# Nanobody interface with a sigma-70 region 2 protein

The target was an RNA polymerase sigma-70 region 2 domain-containing protein from Bacteroidales.

Target sequence: MNSESDIRNFNNLFNEYYSRFVRFAMGYLKDRPVAEDFVSEAFTLYWENRENLLPNTNAPAYILTIVKNKCINHLHHEQIRLRTEKPISAITFII

Starting nanobody, numbered sequentially along the chain: QVQLVESGGGLVQAGGSLRLSCAASRSDSIIGDMGWYRQAPGKQRELVADIGYDGSTNYADSVKGRFTIARDNAKNTAYLQMNSLKPEDTAVYYCNARDILSPKEQLWGQGTQVTVSS

A model of the two together, with the target as the first chain:
Amino acid sequence: MNSESDIRNFNNLFNEYYSRFVRFAMGYLKDRPVAEDFVSEAFTLYWENRENLLPNTNAPAYILTIVKNKCINHLHHEQIRLRTEKPISAITFII
Amino acid sequence: QVQLVESGGGLVQAGGSLRLSCAASRSDSIIGDMGWYRQAPGKQRELVADIGYDGSTNYADSVKGRFTIARDNAKNTAYLQMNSLKPEDTAVYYCNARDILSPKEQLWGQGTQVTVSS
């Protein structure tokens, strides 16, 4: 059930933190649309899971942790896609 | 409990280079702005360089063109590349970090000595 209090609290969180969290995500990413998507997804995950959180949960910290994890996972996937193996020259030196 | 771990200090001749590193003790920590300060004997601690979590940088005039700050947000680590070192750069260098959600909350490293001999 979505109470008016729940919606008001969510809007307050969004208005207070959205831009700051996008700026944080831009510290990992160079693609602003991707950064904005990750932050929006983090707020959505918080909203969908809000009734399962402990009563004393720090909502901004929870959301920011989701943003950070998405950013780190994205960087990991980008590195695999761009550089899937060690350089051939490094392998040659091992031999 | 997050701590900052500094490394890379030492003794170097004038004109030489050193690279300082500062890593947060926990990879799950969310670190905001990071920076380097220094304190020479008998002097107040002064800003050397800082870097925002978005990569924006600021330098003291005395180090511009010689020092470069960088960060790797995935590793929660900042680096200070110090080139063309001068005897007046001799100081204890302290890493500083600020919390994103509470920017007044500061963390300080224990310091690393940089000594530049003539």
């Amino acid at each position: 059930m979505n109470s008016e209090s729940d919606i008001r609290n969510f809007n307050n969180l969004f208005n207070e933190y959205y831009s700051r969290f996008v700026r944080f995500a831009m510290g990992y990413l160079k693609d602003r649309p991707v950064a904005e998507d990750f932050v929006s997804e983090a707020f959505t995950l918080y909203w969908e899971n809000r009734e399962n959180l402990l009563p004393n949960t720090n909502a901004p910290a929870y959301i920011l942790t989701i943003v950070k994890n998405k950013c780190i996972n994205h960087l990991h996937h980008e590195q695999i896609r761009l550089r899937t193996e060690k350089p051939i020259s490094a392998i040659t030196f091992i031999i | 409990q997050v701590q900052l771990v500094e490394s890379g200090g030492g003794l170097v001749q004038a004109g030489g280079s050193l690279r300082l590193s500062c890593a947060a003790s926990r990879s799950d920590s969310i670190i905001g702005d990071m920076g380097w300060y220094r304190q020479a004997p008998g002097k107040q601690r002064e800003l050397v360089a800082d870097i925002g979590y978005d990569g924006s940088t600021n330098y003291a005039d005395s180090v511009k063109g010689r020092f470069t700050i960088a960060r790797d947000n995935a590793k929660n680590t900042a680096y200070l590349q110090m080139n063309s070192l001068k005897p007046e750069d001799t100081a204890v260098y302290y890493c500083n970090a600020r919390d994103i959600l509470s920017p007044k909350e500061q963390l300080w490293g224990q310091g690393t000595q940089v000594t530049v001999s003539s």

All structures and binding effects described here were predicted by computation, not measured in a laboratory.

## CDR3 position 101 and the neighboring loops

The first mutant, I30A with Y53D and L101P, was disfavored against the starting design, which remained the incumbent. In that design, Ile30 of CDR1 lay against target Phe24 and Leu64, while Tyr53 of CDR2 rested on target Arg23 and Phe24 and hydrogen-bonded to the arginine. Leu101 of CDR3 sat among target Tyr17, Phe21, Pro60, Ala61 and Leu64. The mutant could not be placed reliably, perhaps because each change removed nonpolar surface.

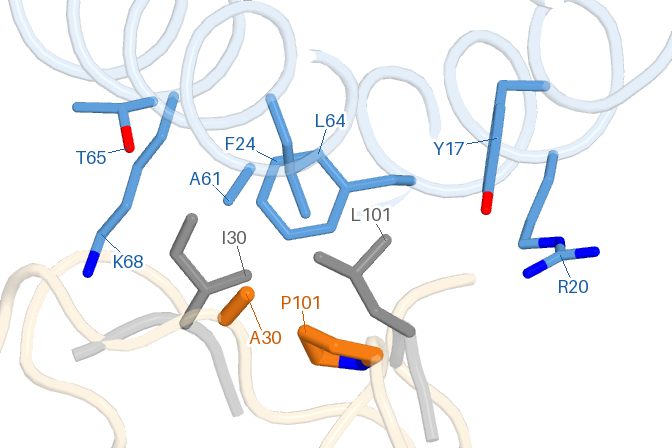
L101P and I30A laid onto the incumbent's pose, with old side chains in gray, new ones in orange, and target residues including Tyr17, Phe24 and Leu64 in blue. The close-ups each come from a single predicted structure, whose polar contacts are dashed; some don't hold up in repeat predictions, and the text doesn't count them.

Predicted binding was reduced by Y53F, S56G and L101Y together. Phenylalanine kept the ring at binder position 53 but lacked its hydroxyl, glycine replaced a CDR2 serine that only grazed target Arg23, and tyrosine added bulk at 101. No dependable pose emerged to show which mattered.

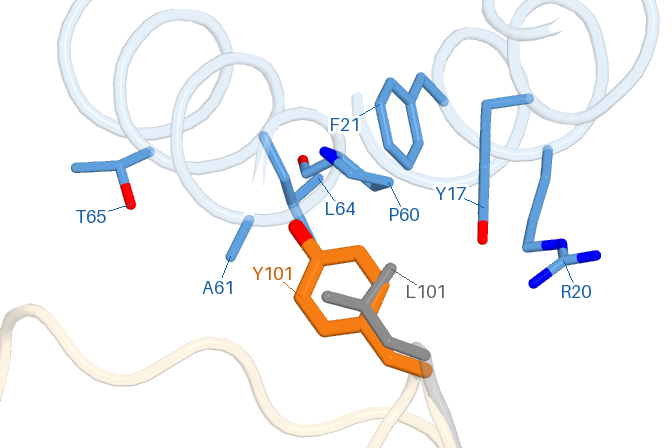
L101Y laid onto the incumbent's pose near target Tyr17, Phe21, Pro60 and Leu64.

L101W alone was also disfavored by the calculation, and its placement was uncertain. Tryptophan is hydrophobic like leucine, but larger and more rigid. The result suggested that the patch around target Phe21, Ala61 and Leu64 selected for shape as well as nonpolar character.

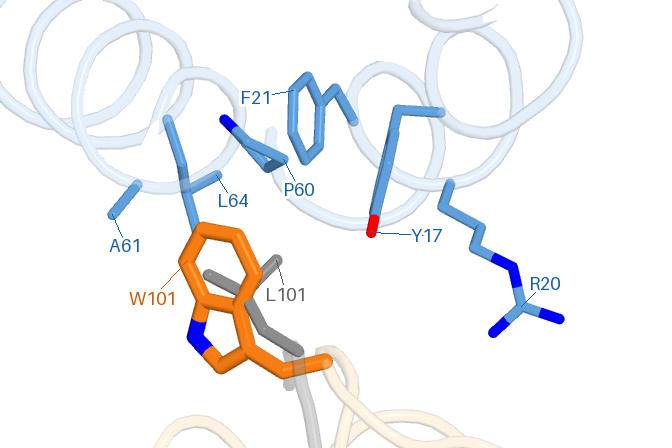
L101W beside target Tyr17, Phe21, Ala61 and Leu64.

Pairing D54Y with L101K reduced predicted binding. The incumbent's Asp54, in CDR2, lay against target Arg23 and formed a salt bridge that neutral tyrosine could not replace. Lysine meanwhile brought a charge to the position facing the nonpolar patch. Either could explain the lack of a well-defined complex.

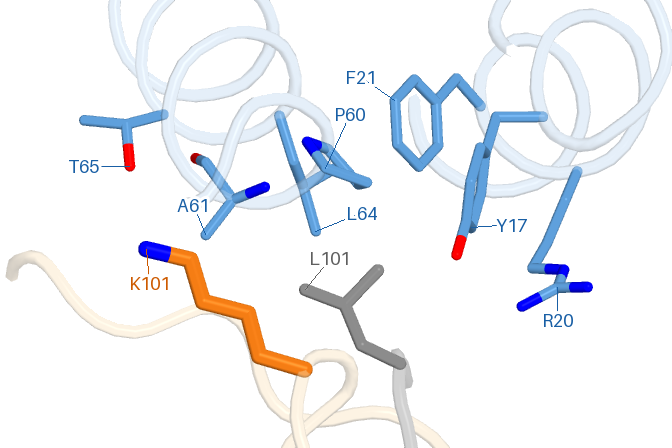
L101K laid onto the incumbent's pose near target Phe21, Pro60, Ala61 and Leu64.

The calculation disfavored the combination of Y53W, D54E and L101Y. Glutamate preserved the negative charge facing target Arg23, but all three binder side chains grew, and the pose was unresolved. Keeping that charge was not enough in this combination.

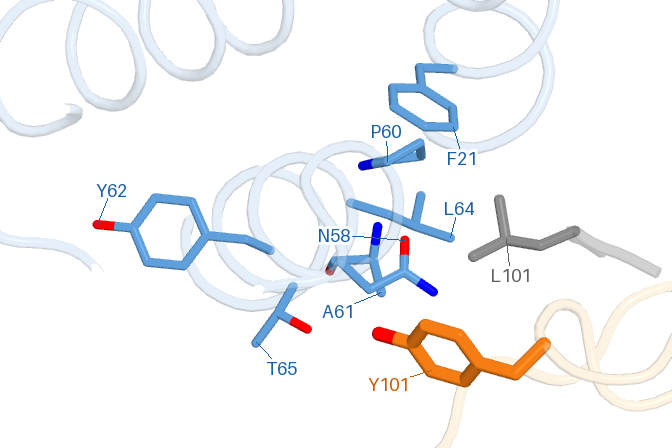
L101Y laid onto the incumbent's pose near target Phe21, Pro60, Tyr62 and Leu64.

## CDR1 and CDR2 around target Arg23

With S27D, D28R and D54T, predicted binding was reduced. In CDR1, Ser27 had hydrogen-bonded through its backbone to target Lys68, which Asp28 only brushed. Arginine at 28 might have repelled that lysine, and threonine at 54 gave up the salt bridge to target Arg23. No trustworthy pose was available to test either idea.

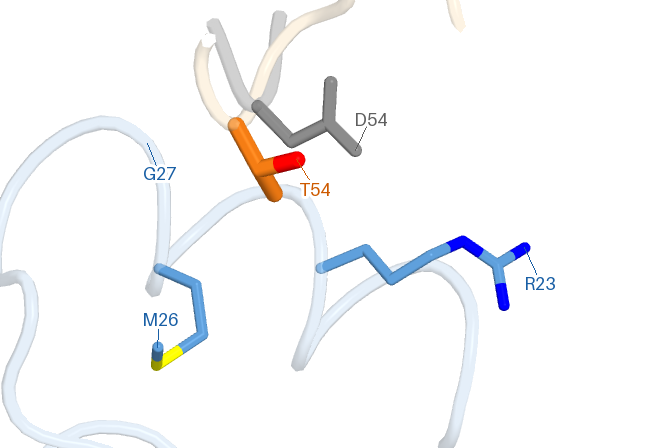
D54T beside target Arg23, Met26 and Gly27.

Y53F with D54N was disfavored too. Both changes nearly preserved side-chain shape, but they removed the binder's hydroxyl and negative charge next to target Arg23. The mutant had no clear placement, suggesting that the starting pose relied on polar contacts with this arginine.

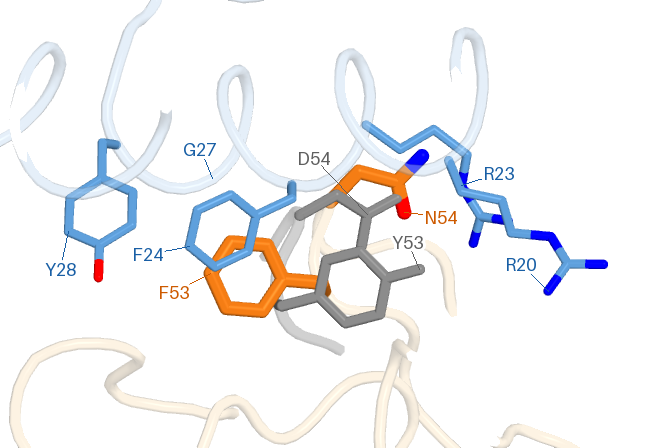
Y53F and D54N near target Arg23, Phe24 and Gly27.

On its own, D54Q reduced predicted binding and left the pose in doubt. Glutamine can accept hydrogen bonds, but it is longer than aspartate and uncharged. This isolated change showed that the starting design was sensitive at position 54, plausibly through its salt bridge to target Arg23.

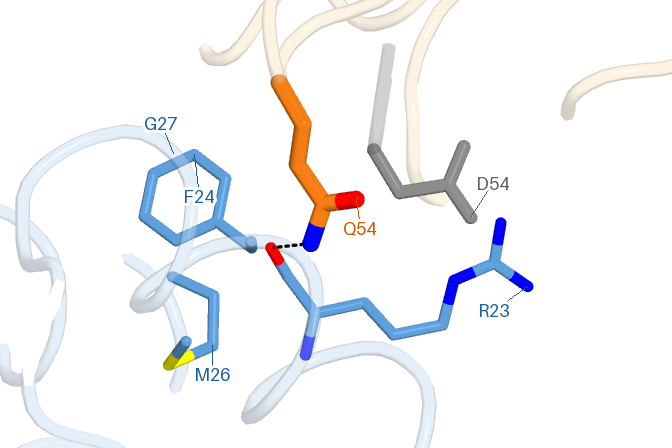
D54Q beside target Arg23, Phe24, Met26 and Gly27.

The single change D54W was likewise disfavored. A tryptophan ring can in principle stack against arginine, but no convincing complex was found. Aromatic bulk apparently did not substitute for the aspartate's pairing with target Arg23.

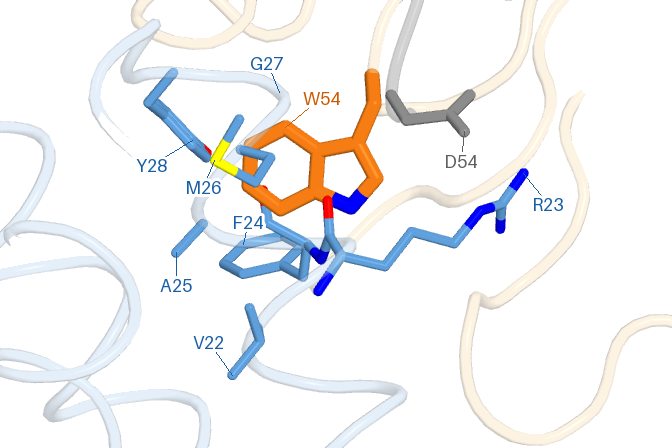
D54W laid onto the incumbent's pose near target Arg23, Met26, Gly27 and Tyr28.

A mutant carrying D28E, I30M and D54S had reduced predicted binding. It lengthened the acid near target Lys68, put a flexible methionine where branched isoleucine had met target Phe24 and Leu64, and again removed the charge at binder position 54. With no reliable pose, the CDR1 changes could not be judged separately.

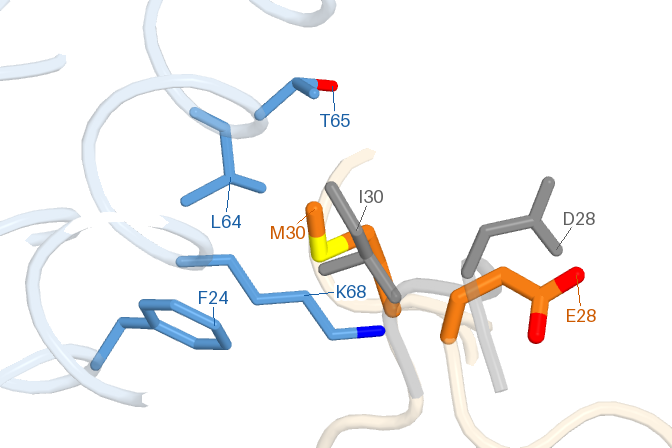
I30M and D28E near target Phe24, Leu64 and Lys68.

Y53Q plus I100D was disfavored by the calculation. The incumbent's Ile100, in CDR3, lay against target Arg20, Phe24 and Leu64. Aspartate might have paired with the arginine but would have suited the other two poorly, and glutamine removed the ring at binder position 53. The mutant's position on the target was uncertain.

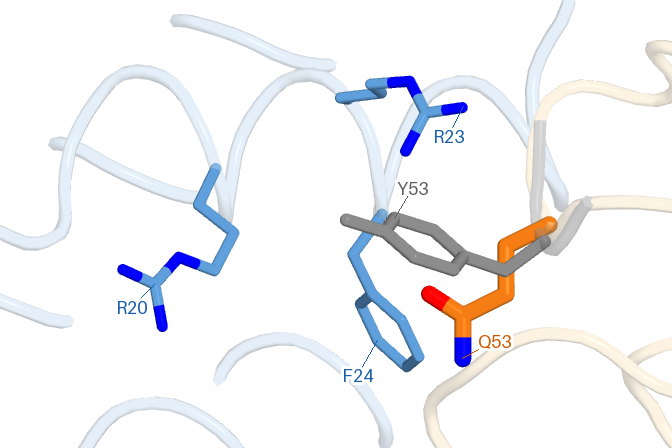
Y53Q laid onto the incumbent's pose near target Arg20, Arg23 and Phe24.

## CDR3 along the helix bearing target Arg20

S56G with D99P greatly improved predicted binding, and this mutant became the incumbent. Neither new residue did much directly: Gly56 had no lasting contact, and Pro99 just reached target Arg20, where Asp99 had held no stable contact at all.

The pose shifted, however. Binder Leu101 traded its packing on target Tyr17 for a backbone hydrogen bond to it, and binder Pro103 settled against target Glu16 and Tyr17. Framework Asn73 lost its hydrogen bond to the backbone of target Gly27. Proline restricts backbone motion and may have held CDR3 in a useful shape, although neither change was tested alone.

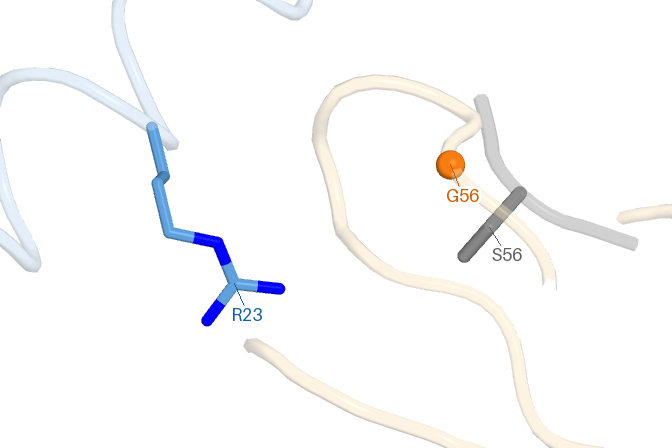
S56G near target Arg23.

Next came G56S, R98N and I100L, which were strongly favored and carried forward. The restored Ser56 now hydrogen-bonded to target Arg23. In CDR3, Asn98 hydrogen-bonded to target Arg20, whereas Arg98 had made no persistent contact. Leu100 kept the isoleucine's packing on target Arg20, Phe21 and Phe24 and also reached Leu64.

The backbones of binder Pro99 and Leu100 gained hydrogen bonds to target Arg20 as well. Removing a positive charge near this arginine and offering it acceptors made chemical sense, but the gain belonged to the changes as a group.

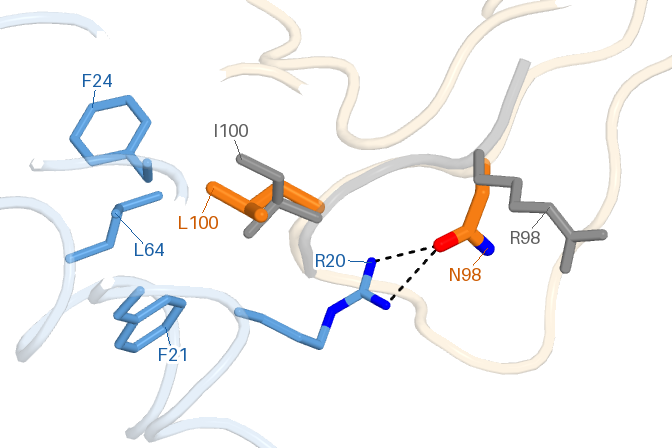
I100L and R98N beside target Arg20, Phe21, Phe24 and Leu64.

Predicted binding was sharply reduced by D54W, L101I and P103A. Ile101 still met target Phe21, Pro60, Ala61 and Leu64 but lacked the backbone hydrogen bond to Tyr17. Ala103 gave up the proline's contacts with target Glu16, Tyr17 and Arg20.

In a shifted pose, Trp54 left target Arg23 and Met26 to lie against Phe24, Gly27, Tyr28, Cys71 and Ile72, hydrogen-bonding to the Phe24 backbone. Binder Ile30 reached target Lys68, but Tyr53 left target Gly27, and Asp33, Ser56 and position 54 all lost polar links to target Arg23. The new packing apparently did not repay those losses, so the incumbent stood.

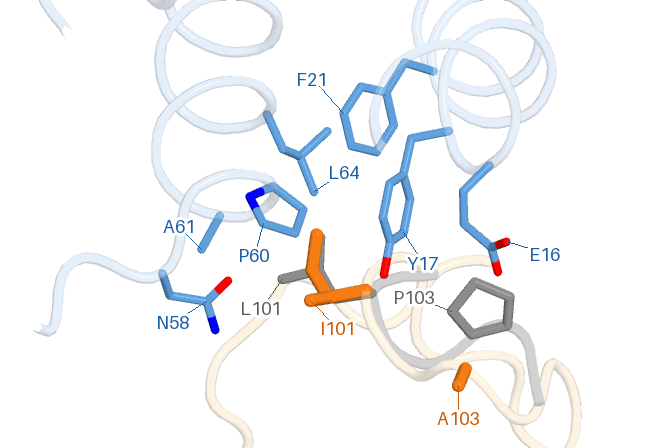
L101I and P103A near target Glu16, Tyr17, Phe21 and Leu64.

## Loops around target Arg20, Arg23 and Phe24

The single CDR1 change G32L was favored by the calculation and joined the incumbent. Gly32 had made no regular contact, whereas leucine lay against target Arg20 and Arg23, probably using the nonpolar stretches of their side chains. Binder Tyr53 also reached target Tyr28. The gain came although Asp54 lost its packing and salt bridge with target Arg23 and Ser56 lost its hydrogen bond, so those contacts were dispensable in this setting.

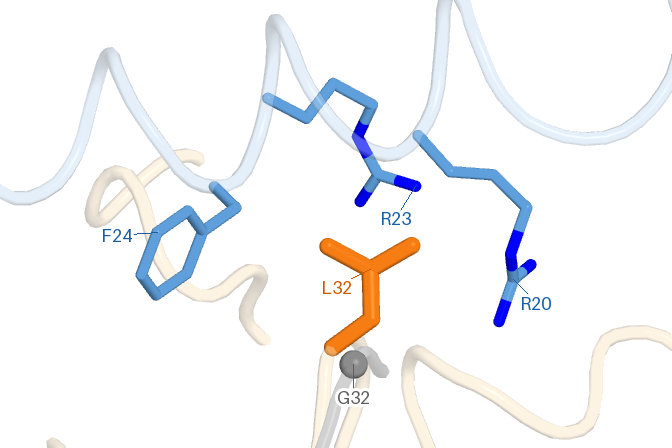
G32L beside target Arg20, Arg23 and Phe24.

G52M together with L100F was strongly disfavored. Gly52 in CDR2 had only skimmed target Arg23, while Leu100 fitted among target Arg20, Phe21, Phe24 and Leu64 and hydrogen-bonded to Arg20 through its backbone. Both replacements added bulk, so crowding was a possible cause, but no credible pose was obtained.

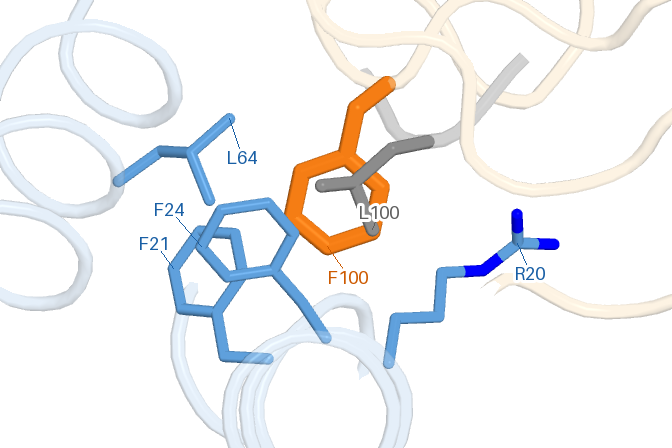
L100F beside target Arg20, Phe21, Phe24 and Leu64.

For I30G, L32P and S102D, predicted binding was greatly reduced. Glycine removed the side chain resting on target Phe24, and proline replaced the leucine against target Arg20 and Arg23, possibly reshaping CDR1. Aspartate added a charge where Ser102 of CDR3 had been at the edge of target Arg20. The mutant could not be positioned with any certainty.

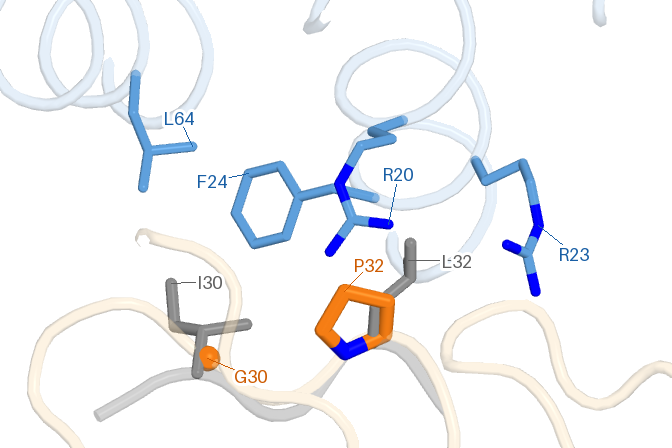
L32P and I30G laid onto the incumbent's pose near target Arg20, Arg23 and Phe24.

The calculation strongly disfavored I30Q with L32V and L100Y. These changes made the binder's contact with target Phe24 polar, shortened its reach toward the target arginines, and put a ring at position 100 near target Phe21 and Leu64. The pose was again undefined, leaving the individual effects unknown.

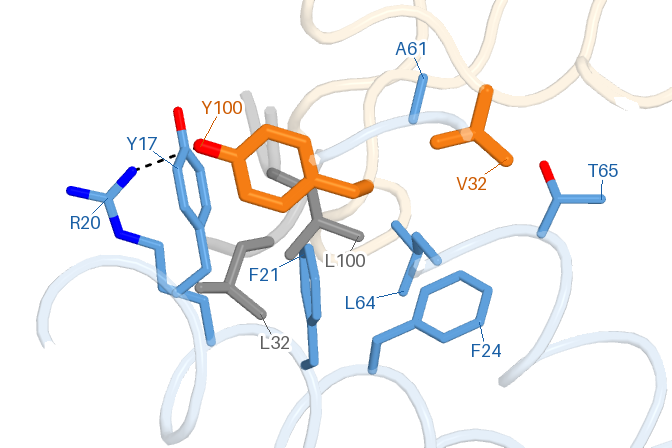
L100Y and L32V near target Arg20, Phe21, Phe24 and Leu64.

Y53V alone reduced predicted binding. The incumbent's tyrosine spread across target Phe24, Gly27 and Tyr28, whereas valine made only glancing contact with target Arg23, Phe24 and Gly27. The smaller side chain was probably too short to cover this surface, and Tyr53 was retained.

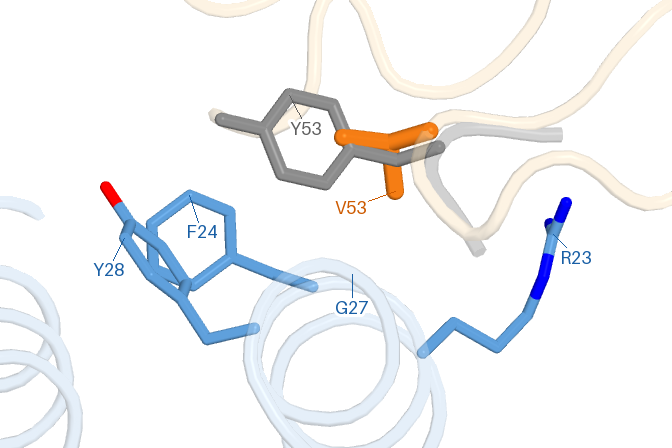
Y53V near target Arg23, Phe24, Gly27 and Tyr28.

## The resulting complex

The best design overall was the G32L mutant, which also carried R98N, D99P and I100L, with position 56 back to serine. Its predicted binding was far better than that of the starting nanobody, and its interface was modelled with confidence.

Final sequence: QVQLVESGGGLVQAGGSLRLSCAASRSDSIILDMGWYRQAPGKQRELVADIGYDGSTNYADSVKGRFTIARDNAKNTAYLQMNSLKPEDTAVYYCNANPLLSPKEQLWGQGTQVTVSS

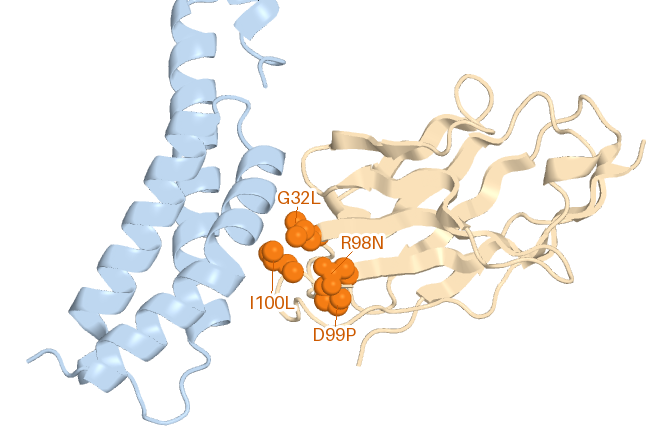
The whole final complex, with the target in pale blue, the binder in pale orange, and side chains that differ from the start as orange spheres.

## What the target wants from a binder

The predictions favored medium-sized aliphatic side chains on the target's nonpolar helical surface. Binder Leu100 and Leu101 covered target Phe21 and Leu64, with Leu101 extending to Pro60 and Ala61, and binder Ile30 met target Phe24. Binder position 53 suited tyrosine, whose ring spanned target Phe24, Gly27 and Tyr28.

At the target's arginines, the predictions favored packing combined with polar partners. Binder Leu32 lay against both, Asp33 formed a salt bridge with target Arg23, and Asn98 and the backbones of Pro99 and Leu100 hydrogen-bonded to target Arg20. Binder Pro103 rested on target Glu16, Tyr17 and Arg20, while the Leu101 backbone bonded to Tyr17. Binder Asp54 ended up against target Met26, and no mutant replacing it was favored.

The clearest changes to avoid, each disfavored alone in the design where it was tried, were tryptophan at binder position 101, glutamine or tryptophan at 54, and valine at 53. Aromatic rings at 100, charges at 100 or 101, and small or polar residues at 30 were also disfavored by the calculation, though only in combination with other changes.